# Pairing a Nanobody Loop with a Target Strand: A Study in Side-Chain Choice

The surface considered here is largely nonpolar. It combines a short strand near the target's N-terminus with the residues just after it, part of a nearby helix, and a C-terminal stretch. Charge is sparse: an arginine and an aspartate lie towards one side. The target is a putative phage-related DNA-binding protein from Burkholderia latens, and the binder is a nanobody, a single antibody domain that makes most of its contacts through three variable loops. Both the structures and the verdicts on each change were computed, not measured in a laboratory.

Target sequence: MHKHVATLPLNGISRWSQIAPFVGVSRETWRKRYLEGRAPQPIQLTQRCTVWRNEEVHRWLADPLGYRA

Starting binder sequence: QVQLVESGGGSVQPGESLRLSCQASGRYSSGMTMAWYRQAPGKQRELVARITPSGRTEYGDSAWGRFTISRDNTRNTVYLQMTSLNVEDTAVYYCNGIVVDYSGPPRLVLYWGRGTQVTVSS

Co-folded model of the target and the binder:
Amino acid sequence: MHKHVATLPLNGISRWSQIAPFVGVSRETWRKRYLEGRAPQPIQLTQRCTVWRNEEVHRWLADPLGYRA
Amino acid sequence: QVQLVESGGGSVQPGESLRLSCQASGRYSSGMTMAWYRQAPGKQRELVARITPSGRTEYGDSAWGRFTISRDNTRNTVYLQMTSLNVEDTAVYYCNGIVVDYSGPPRLVLYWGRGTQVTVSS
Repeated sequence: MHKHVATLPLNGISRWSQIAPFVGVSRETWRKRYLEGRAPQPIQLTQRCTVWRNEEVHRWLADPLGYRA
Repeated sequence: QVQLVESGGGSVQPGESLRLSCQASGRYSSGMTMAWYRQAPGKQRELVARITPSGRTEYGDSAWGRFTISRDNTRNTVYLQMTSLNVEDTAVYYCNGIVVDYSGPPRLVLYWGRGTQVTVSS
């Protein structure tokens, strides 16, 4: 998505590469936050596939510091 | 489509202050979460500060305590007040915005400005 127009559906699931442009913090910081319940919990679809619910990412973006899982 | 235009960059000495502005225009831009990012030469782009339409804020680790993000919704503009600047703050500062587009299935859409250079040198 080169057109300064990265998008993320409000529903469904997405991998880190899809949500990273929106969340703005490093993967390490994101992991620290979700381990503390301050970011959306990861879902392990398979042993090799970790995703996040788009609805929860949206909810986090609306209030990152106040978000609780 | 949304357009974001940064201004206020420049050269300053260590210890000085600088205020960046980012004016948004276009469809849905008045309800947009906006943020400042920065990228120093050879480094990854990092979040400096984010502000929601209602005024709730988040700060990146490097900016805490020295930088303040604010917004003027009547002018559709977001500011970054930077104080106690040091040489490590030298970077291109980018404004971005996240809007929900309802013209089809709802989706988040991310827009970037072109950036403004901040240089801190003695």

Residues are numbered sequentially along each chain, not by an antibody scheme. In the starting model, the binder's third loop ran alongside the target strand. Binder Pro106, Leu108 and Leu110 made backbone hydrogen bonds with target Leu10, Leu8 and Ala6. Binder Ile98, Leu108 and Leu110 also packed against target Phe22. In the second loop, binder Arg50 hydrogen-bonded to the backbone of target Phe22 and Val23, while Arg56 and Glu58 formed salt bridges with target Asp63 and Arg33. Each design below was compared with the baseline, the best design up to that point.

## Thr33 to Ile

This design changed one residue in the binder's first loop, Thr33 to Ile. It was predicted to stabilize the complex by a large margin, so Ile33 was carried forward into the baseline. Thr33 had made only marginal contact with target Leu61, whereas Ile33 packed firmly against it. The likely reason is that a larger, wholly nonpolar side chain suits a leucine better than a small polar one.

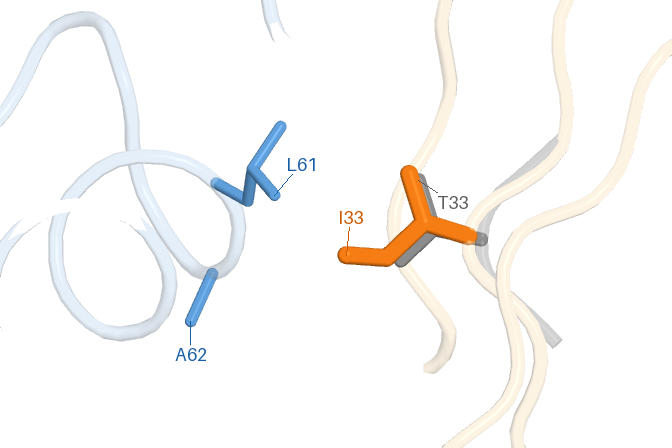
Close-up of Thr33 to Ile, with the old side chain in gray, the new one in orange and target residues Leu61 and Ala62 in blue. These views use one predicted model apiece and draw its polar contacts as dashes; the text counts only contacts that most of the models share.

## Arg50 to His, Pro106 to Phe and Arg107 to Trp

This design combined Arg50 to His in the second loop with Pro106 to Phe and Arg107 to Trp in the third. The modelled interface deteriorated severely, and the baseline was kept. Arg50 had hydrogen-bonded to the backbone of target Val23, Pro106 had paired with and packed on Leu10, and Arg107 had packed on Thr7. The model gave no dependable placement for the new side chains, so the contacts cannot show which edit did the damage.

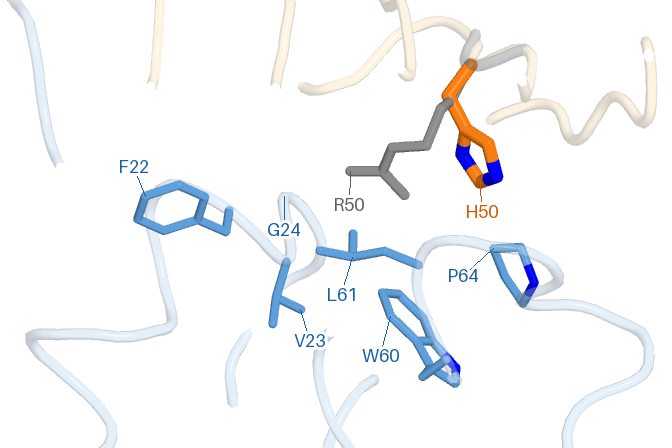
Close-up of Arg50 to His, with the variant laid onto the earlier design's pose near target residues Phe22, Val23 and Leu61.

## Val109 to Ala and Leu110 to Ile

Two neighbors in the third loop were edited together, Val109 to Ala and Leu110 to Ile. The pair was predicted to be very harmful and was not adopted. Val109 had packed on target Val5 and Thr7, but Ala109 kept only faint contacts. Ile110 retained its predecessor's backbone pairing with Ala6 and its packing on Ala6, Pro21 and Phe22. The smaller alanine may have given up useful nonpolar contact, although the edits were not separated.

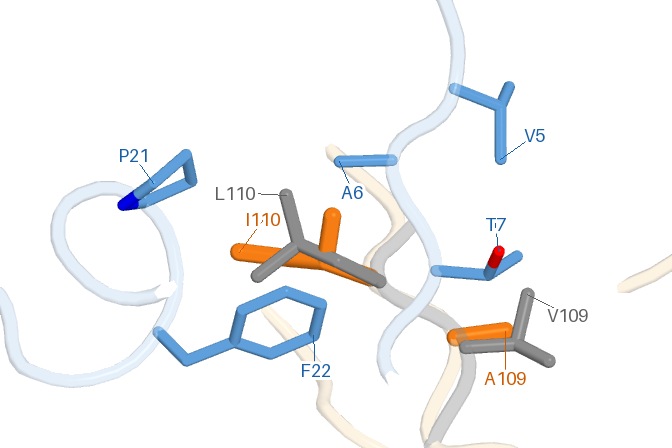
Close-up of Val109 to Ala and Leu110 to Ile beside target residues Val5, Ala6, Thr7, Pro21 and Phe22.

## Arg56 to Lys and Leu108 to Met

This design paired Arg56 to Lys in the second loop with Leu108 to Met in the third. Together they were predicted to be helpful, and both joined the baseline. Lys56 preserved the salt bridge with target Asp63, as expected of another positively charged residue. Met108 kept the backbone pairing with Leu8 and the packing on Leu8, Phe22 and His58, but lost its predecessor's contact with Leu10. Nearby, the binder's Val100 now packed on His58. The gain belongs to the pair, since neither edit was isolated.

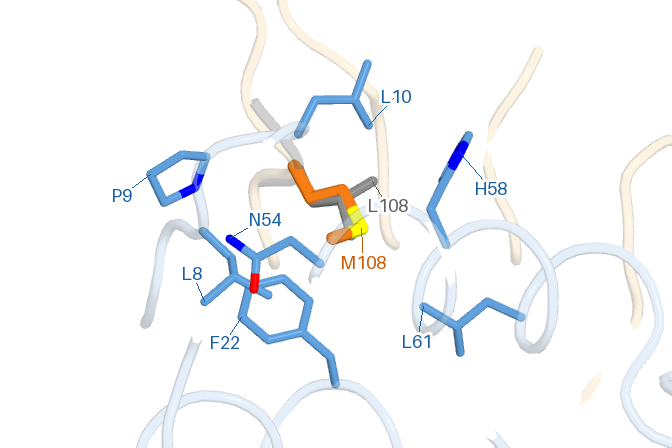
Close-up of Leu108 to Met, with target residues Leu8, Leu10, Phe22 and His58 among those drawn.

## Arg107 to Val

Here a single third-loop residue was edited, Arg107 to Val. The computed effect was close to neutral, so the baseline retained Arg107. The arginine had only brushed target residues Thr7 to Leu10. Val107 packed more steadily on Thr7, Leu8 and Pro9, and binder Trp112 gained a backbone hydrogen bond with His4. The extra contacts did not translate into a predicted gain, and the model does not show why.

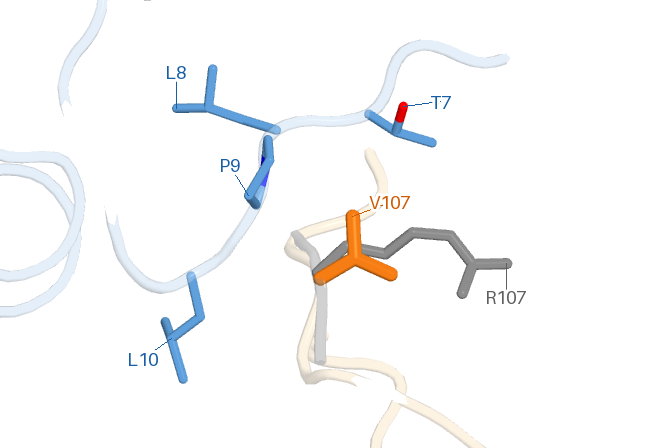
Close-up of Arg107 to Val beside target residues Thr7, Leu8, Pro9 and Leu10.

## Glu58 to Asp, Tyr59 to Asp and Arg107 to Val

This design brought together Glu58 to Asp and Tyr59 to Asp, in the second loop, and Arg107 to Val in the third. The modelled interface improved, and all three edits entered the baseline. Asp58 kept the salt bridge with target Arg33 and the packing on Pro64, while residue 59 had no steady target contact before or after. Val107 again packed on Thr7, Leu8 and Pro9. Just beyond the second loop, the backbone of binder Gly60 hydrogen-bonded to Arg33, and Asp61 packed on Val25 and hydrogen-bonded to the backbone of Ser26. Because Val107 alone had been neutral, the improvement probably depended on one or both aspartates, but their shares are unknown.

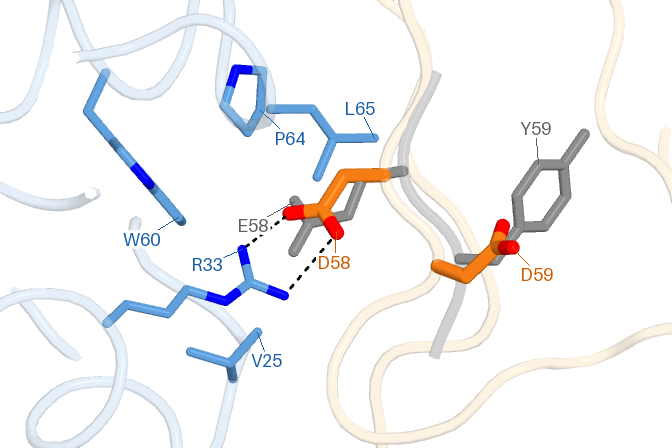
Close-up of Glu58 to Asp and Tyr59 to Asp near target residues Val25, Arg33, Pro64 and Leu65.

## Val100 to Pro

This design changed Val100 to Pro in the third loop. It was predicted to destabilize the complex, and Val100 stayed in the baseline. The valine had packed on target Leu10 and His58, but the proline made no steady target contact. Binder Tyr102 and Met108 both gained packing on Leu10, apparently without making up for the loss.

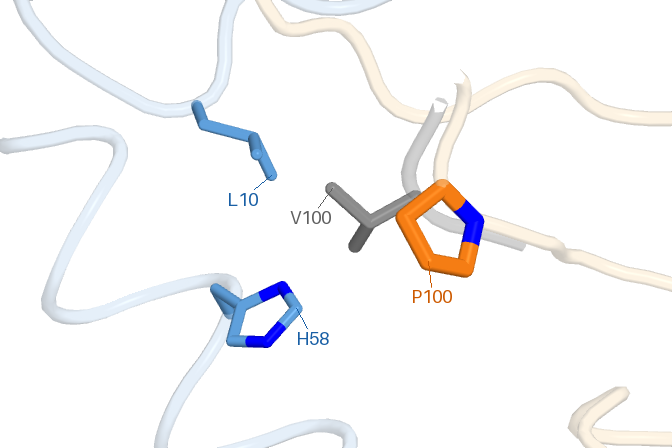
Close-up of Val100 to Pro beside target residues Leu10 and His58.

## Asp58 to Asn and Leu110 to Phe

This design joined Asp58 to Asn in the second loop with Leu110 to Phe in the third. Its modelled interface was far worse, and neither edit was kept. Asn58 still packed on target Pro64, and now on Leu65, but without a negative charge it could not maintain the salt bridge with Arg33. Gly60 also lost its hydrogen bond to that arginine. Phe110 held the backbone pairing with Ala6 and the packing on Pro21 and Phe22. The lost charge pair is a plausible contributor, but the phenylalanine cannot be cleared.

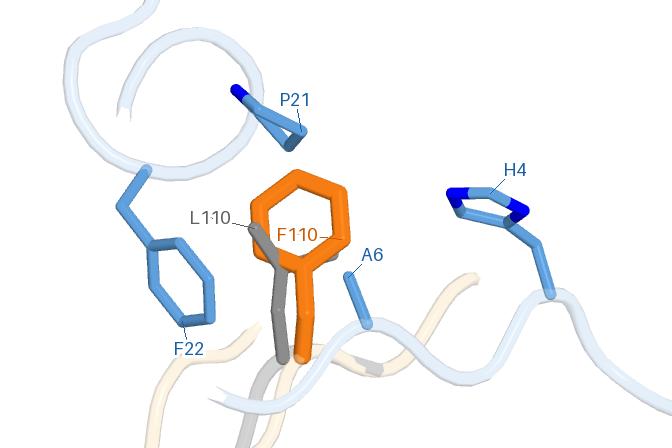
Close-up of Leu110 to Phe beside target residues His4, Ala6, Pro21 and Phe22.

## Lys56 to Gly

This design replaced a second-loop side chain with almost nothing, Lys56 to Gly. The change was predicted to be essentially harmless, though it brought no advantage, and Lys56 remained. The packing and salt bridge with target Asp63 disappeared. Elsewhere, binder Met108 gained packing on Leu10 and Asn54, while Val107 lost contact with Leu8 and Pro9. The salt bridge at Asp63 therefore seems to have added little to the predicted binding, or its loss was offset.

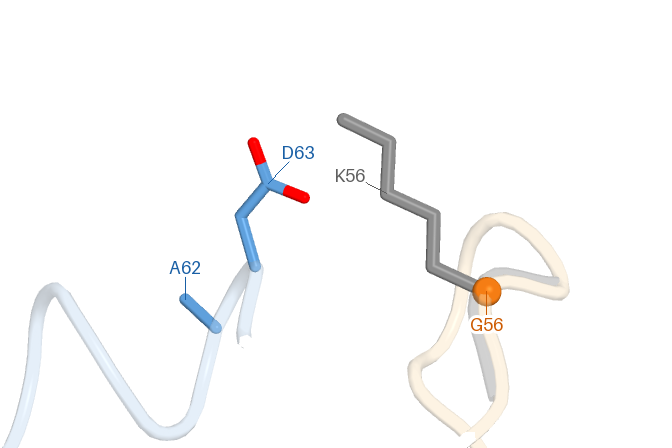
Close-up of Lys56 to Gly beside target residues Ala62 and Asp63.

## Val100 to Arg

This design placed a long, charged residue in the third loop, Val100 to Arg. It was predicted to be harmful, and the valine was retained. Val100 had packed on target Leu10 and His58, but Arg100 only grazed them, even as binder Met108 gained contact with Leu61. A charged side chain was probably a poor partner for the nonpolar surface of Leu10.

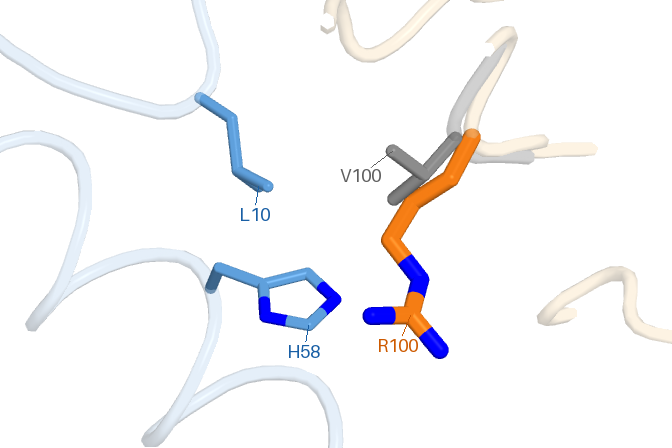
Close-up of Val100 to Arg beside target residues Leu10 and His58.

## Thr57 to Val, Pro106 to Thr and Leu110 to Ile

This design edited Thr57 to Val in the second loop and Pro106 to Thr and Leu110 to Ile in the third. The modelled interface deteriorated, leaving the baseline as it was. At the edited positions, little changed: residue 57 remained on the fringe of target Leu65, Thr106 kept its pairing and packing with Leu10, and Ile110 kept those with Ala6, Pro21 and Phe22. The visible losses lay elsewhere, in Gly60's bond to Arg33 and Asp61's contacts with Val25 and Ser26. The model does not reveal which edit caused them.

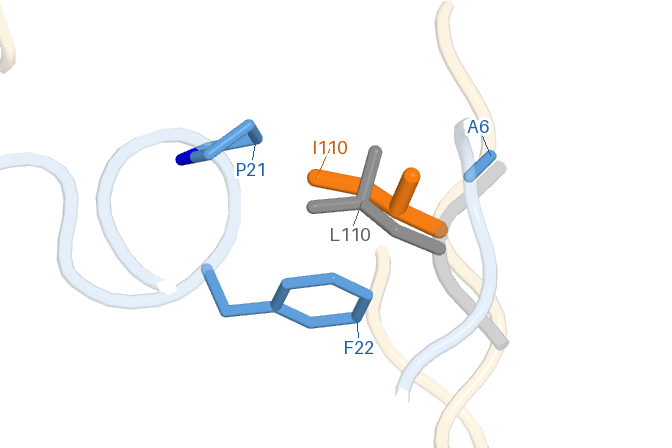
Close-up of Leu110 to Ile beside target residues Ala6, Pro21 and Phe22.

## Asp58 to Glu, Val100 to Ala and Met108 to Lys

This design combined Asp58 to Glu in the second loop with Val100 to Ala and Met108 to Lys in the third. Together they were predicted to weaken the complex, and none was adopted. Glu58 preserved the salt bridge with target Arg33 and the packing on Pro64. Ala100, however, lost steady contact with Leu10 and His58, and Lys108 no longer packed on Leu8 or Phe22, though its backbone pairing with Leu8 survived. Less nonpolar contact in the third loop may explain part of the result.

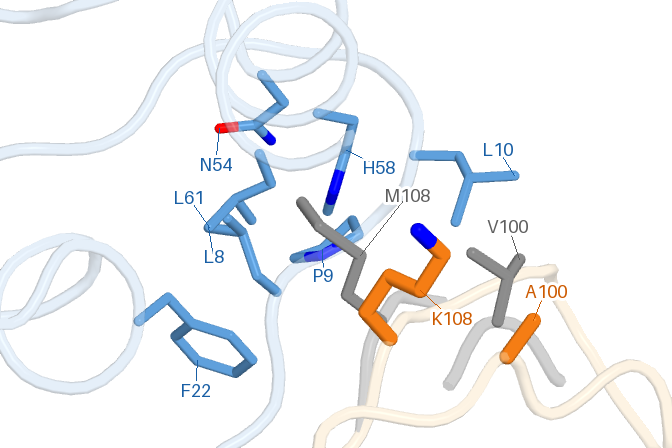
Close-up of Val100 to Ala and Met108 to Lys, with target residues Leu8, Leu10, Phe22 and His58 among those drawn.

## Leu110 to Asp

This design made one third-loop edit, Leu110 to Asp. It was predicted to be severely destabilizing, and Leu110 was kept. The leucine had packed on target Pro21 and Phe22 while pairing through its backbone with Ala6. With aspartate, the model no longer offered a trustworthy arrangement. A negative charge is likely to be unwelcome in such nonpolar surroundings.

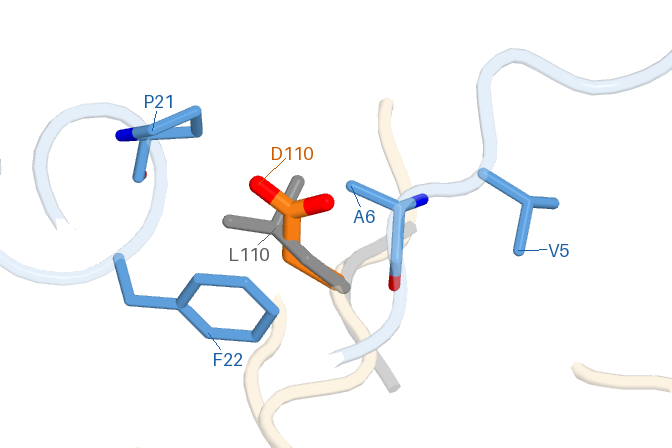
Close-up of Leu110 to Asp, with the variant laid onto the earlier design's pose near target residues Val5, Ala6, Pro21 and Phe22.

## Leu110 to Thr

The same third-loop position was edited from Leu110 to Thr. The prediction was nearly unchanged, so the leucine stayed in the baseline. Thr110 kept the backbone pairing with target Ala6 and the packing on Phe22, but lost contact with Pro21. Its side chain also hydrogen-bonded to the backbone of Ala6, which may have compensated for the smaller nonpolar surface.

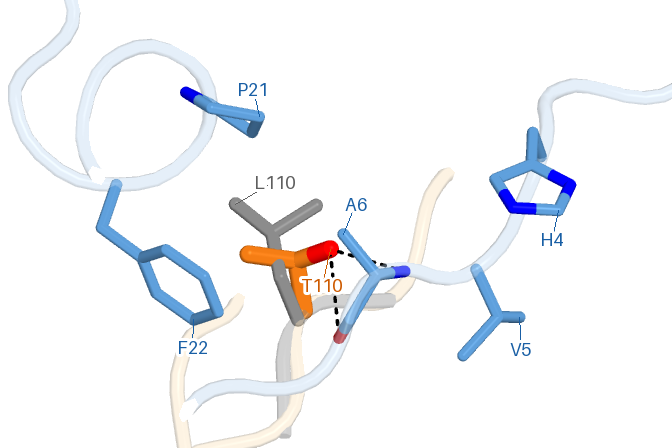
Close-up of Leu110 to Thr beside target residues His4, Val5, Ala6, Pro21 and Phe22.

## Tyr102 to Ser and Leu110 to Phe

This design combined two third-loop edits, Tyr102 to Ser and Leu110 to Phe. The modelled interface was much worse, and both were set aside. Tyr102 had only skimmed target Leu10, and Ser102 made no steady contact. Phe110 preserved the pairing with Ala6 and packed on Ala6, Pro21 and Phe22, while binder Val107 lost its contact with Thr7. These modest differences do not account for so large a decline.

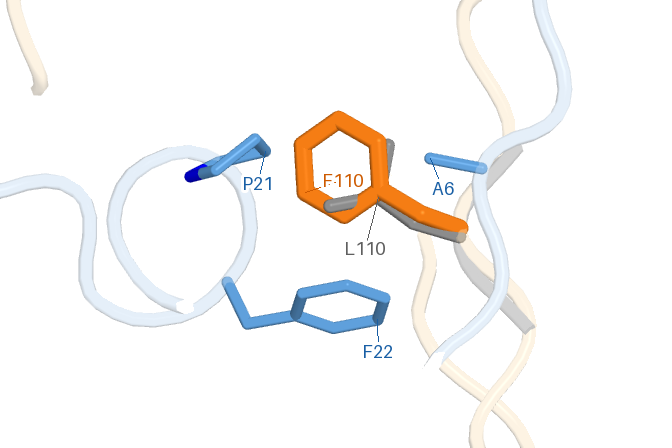
Close-up of Leu110 to Phe beside target residues Ala6, Pro21 and Phe22.

## Met108 to Phe and Leu110 to Val

This design altered two strand-pairing positions, Met108 to Phe and Leu110 to Val. It was predicted to be strongly harmful, and neither was kept. Both backbone pairings persisted. Phe108 even added packing on target Leu10 and Leu61, whereas Val110 lost contact with Pro21. Around them, binder Arg50 and Ile98 lost contact with Leu61, and Val100 with His58. The bulkier phenylalanine may have displaced these neighbors, but the pair leaves that unsettled.

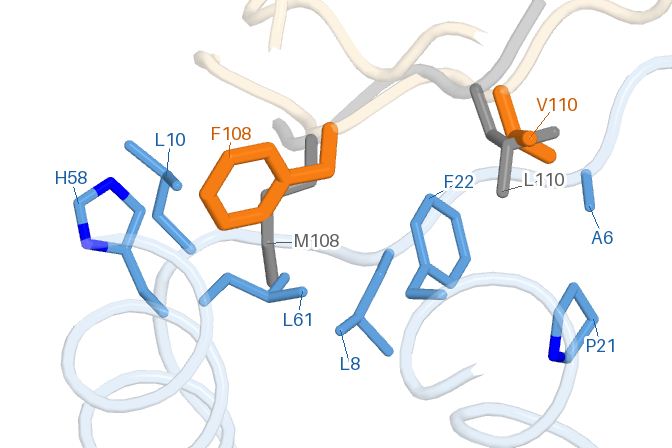
Close-up of Met108 to Phe and Leu110 to Val, with target residues Leu8, Leu10, Phe22, His58 and Leu61 among those drawn.

## Ile98 to Arg, Tyr102 to Leu and Leu110 to Ala

Three third-loop residues were edited here, Ile98 to Arg, Tyr102 to Leu and Leu110 to Ala. The combination was predicted to destabilize the complex greatly, and the baseline stood. Ile98 had packed on target Phe22 and Leu61, and Leu110 on Pro21 and Phe22. No reliable placement emerged for the replacements. Putting a charge where Ile98 met nonpolar residues is a reasonable suspect, but not an isolated cause.

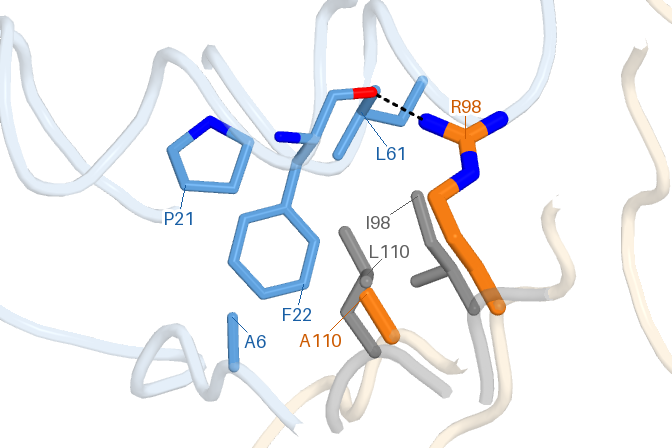
Close-up of Ile98 to Arg and Leu110 to Ala beside target residues Ala6, Pro21, Phe22 and Leu61.

## Leu110 to Glu

This design changed Leu110 to Glu in the third loop. The modelled interface was far poorer, and Leu110 was retained. Glu110 lost the pairing with target Ala6 and the packing on Pro21 and Phe22, and instead paired with and packed on His4. Binder Asp61 also lost its contacts with Val25 and Ser26. As with aspartate, the negative charge probably fitted poorly beside Pro21 and Phe22.

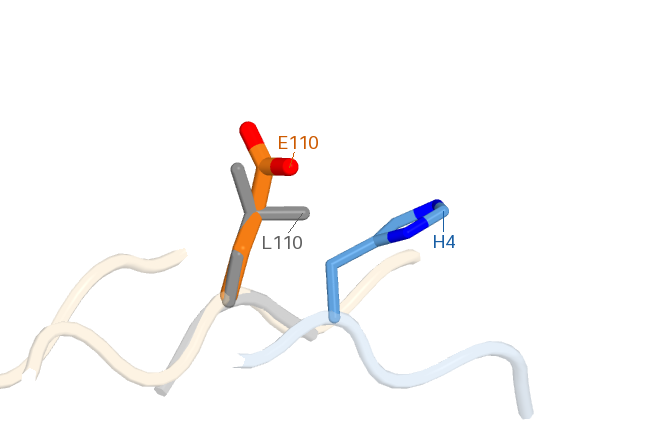
Close-up of Leu110 to Glu near target residue His4, with the old binder laid onto the new pose.

## The best design and what the target favors

The best design carried Ile33, Lys56, Asp58, Asp59, Val107 and Met108, and was predicted to be far better than the starting binder.

Final binder sequence: QVQLVESGGGSVQPGESLRLSCQASGRYSSGMIMAWYRQAPGKQRELVARITPSGKTDDGDSAWGRFTISRDNTRNTVYLQMTSLNVEDTAVYYCNGIVVDYSGPPVMVLYWGRGTQVTVSS

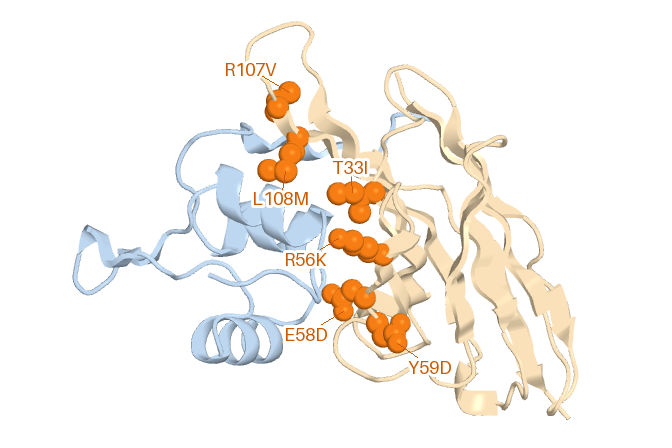
The whole final complex, with the target in pale blue, the binder in pale orange and the side chains that differ from the start shown as orange spheres.

The predictions favored a third loop that paired with the target strand through its backbone while presenting mostly nonpolar side chains. Binder position 110, facing Pro21 and Phe22, was the most thoroughly tested. Leucine served well and threonine about equally, whereas aspartate and glutamate were each strongly disfavored on their own. Phenylalanine, isoleucine, valine and alanine appeared there only in losing combinations, so their individual effects remain open.

At position 100, valine was favored for its contact with Leu10 and His58; proline and arginine were each worse alone. Position 33 favored isoleucine against Leu61. Methionine at 108 belonged to a successful pair, while lysine and phenylalanine there occurred only in losing combinations. Position 98 held a nonpolar isoleucine against Phe22 and Leu61, and arginine was tried there only within a poor combination.

In the second loop, an acidic residue at 58 is the cautious choice opposite Arg33: aspartate and glutamate both kept the salt bridge, and asparagine did not. A positive charge at 56 can reach Asp63, but glycine did about as well, so that salt bridge looks dispensable. Above all, the predictions advise against placing acidic groups beside Pro21 and Phe22, or giving up the nonpolar contact at position 100. They also caution that intact backbone pairing, or even added packing, does not guarantee a better design.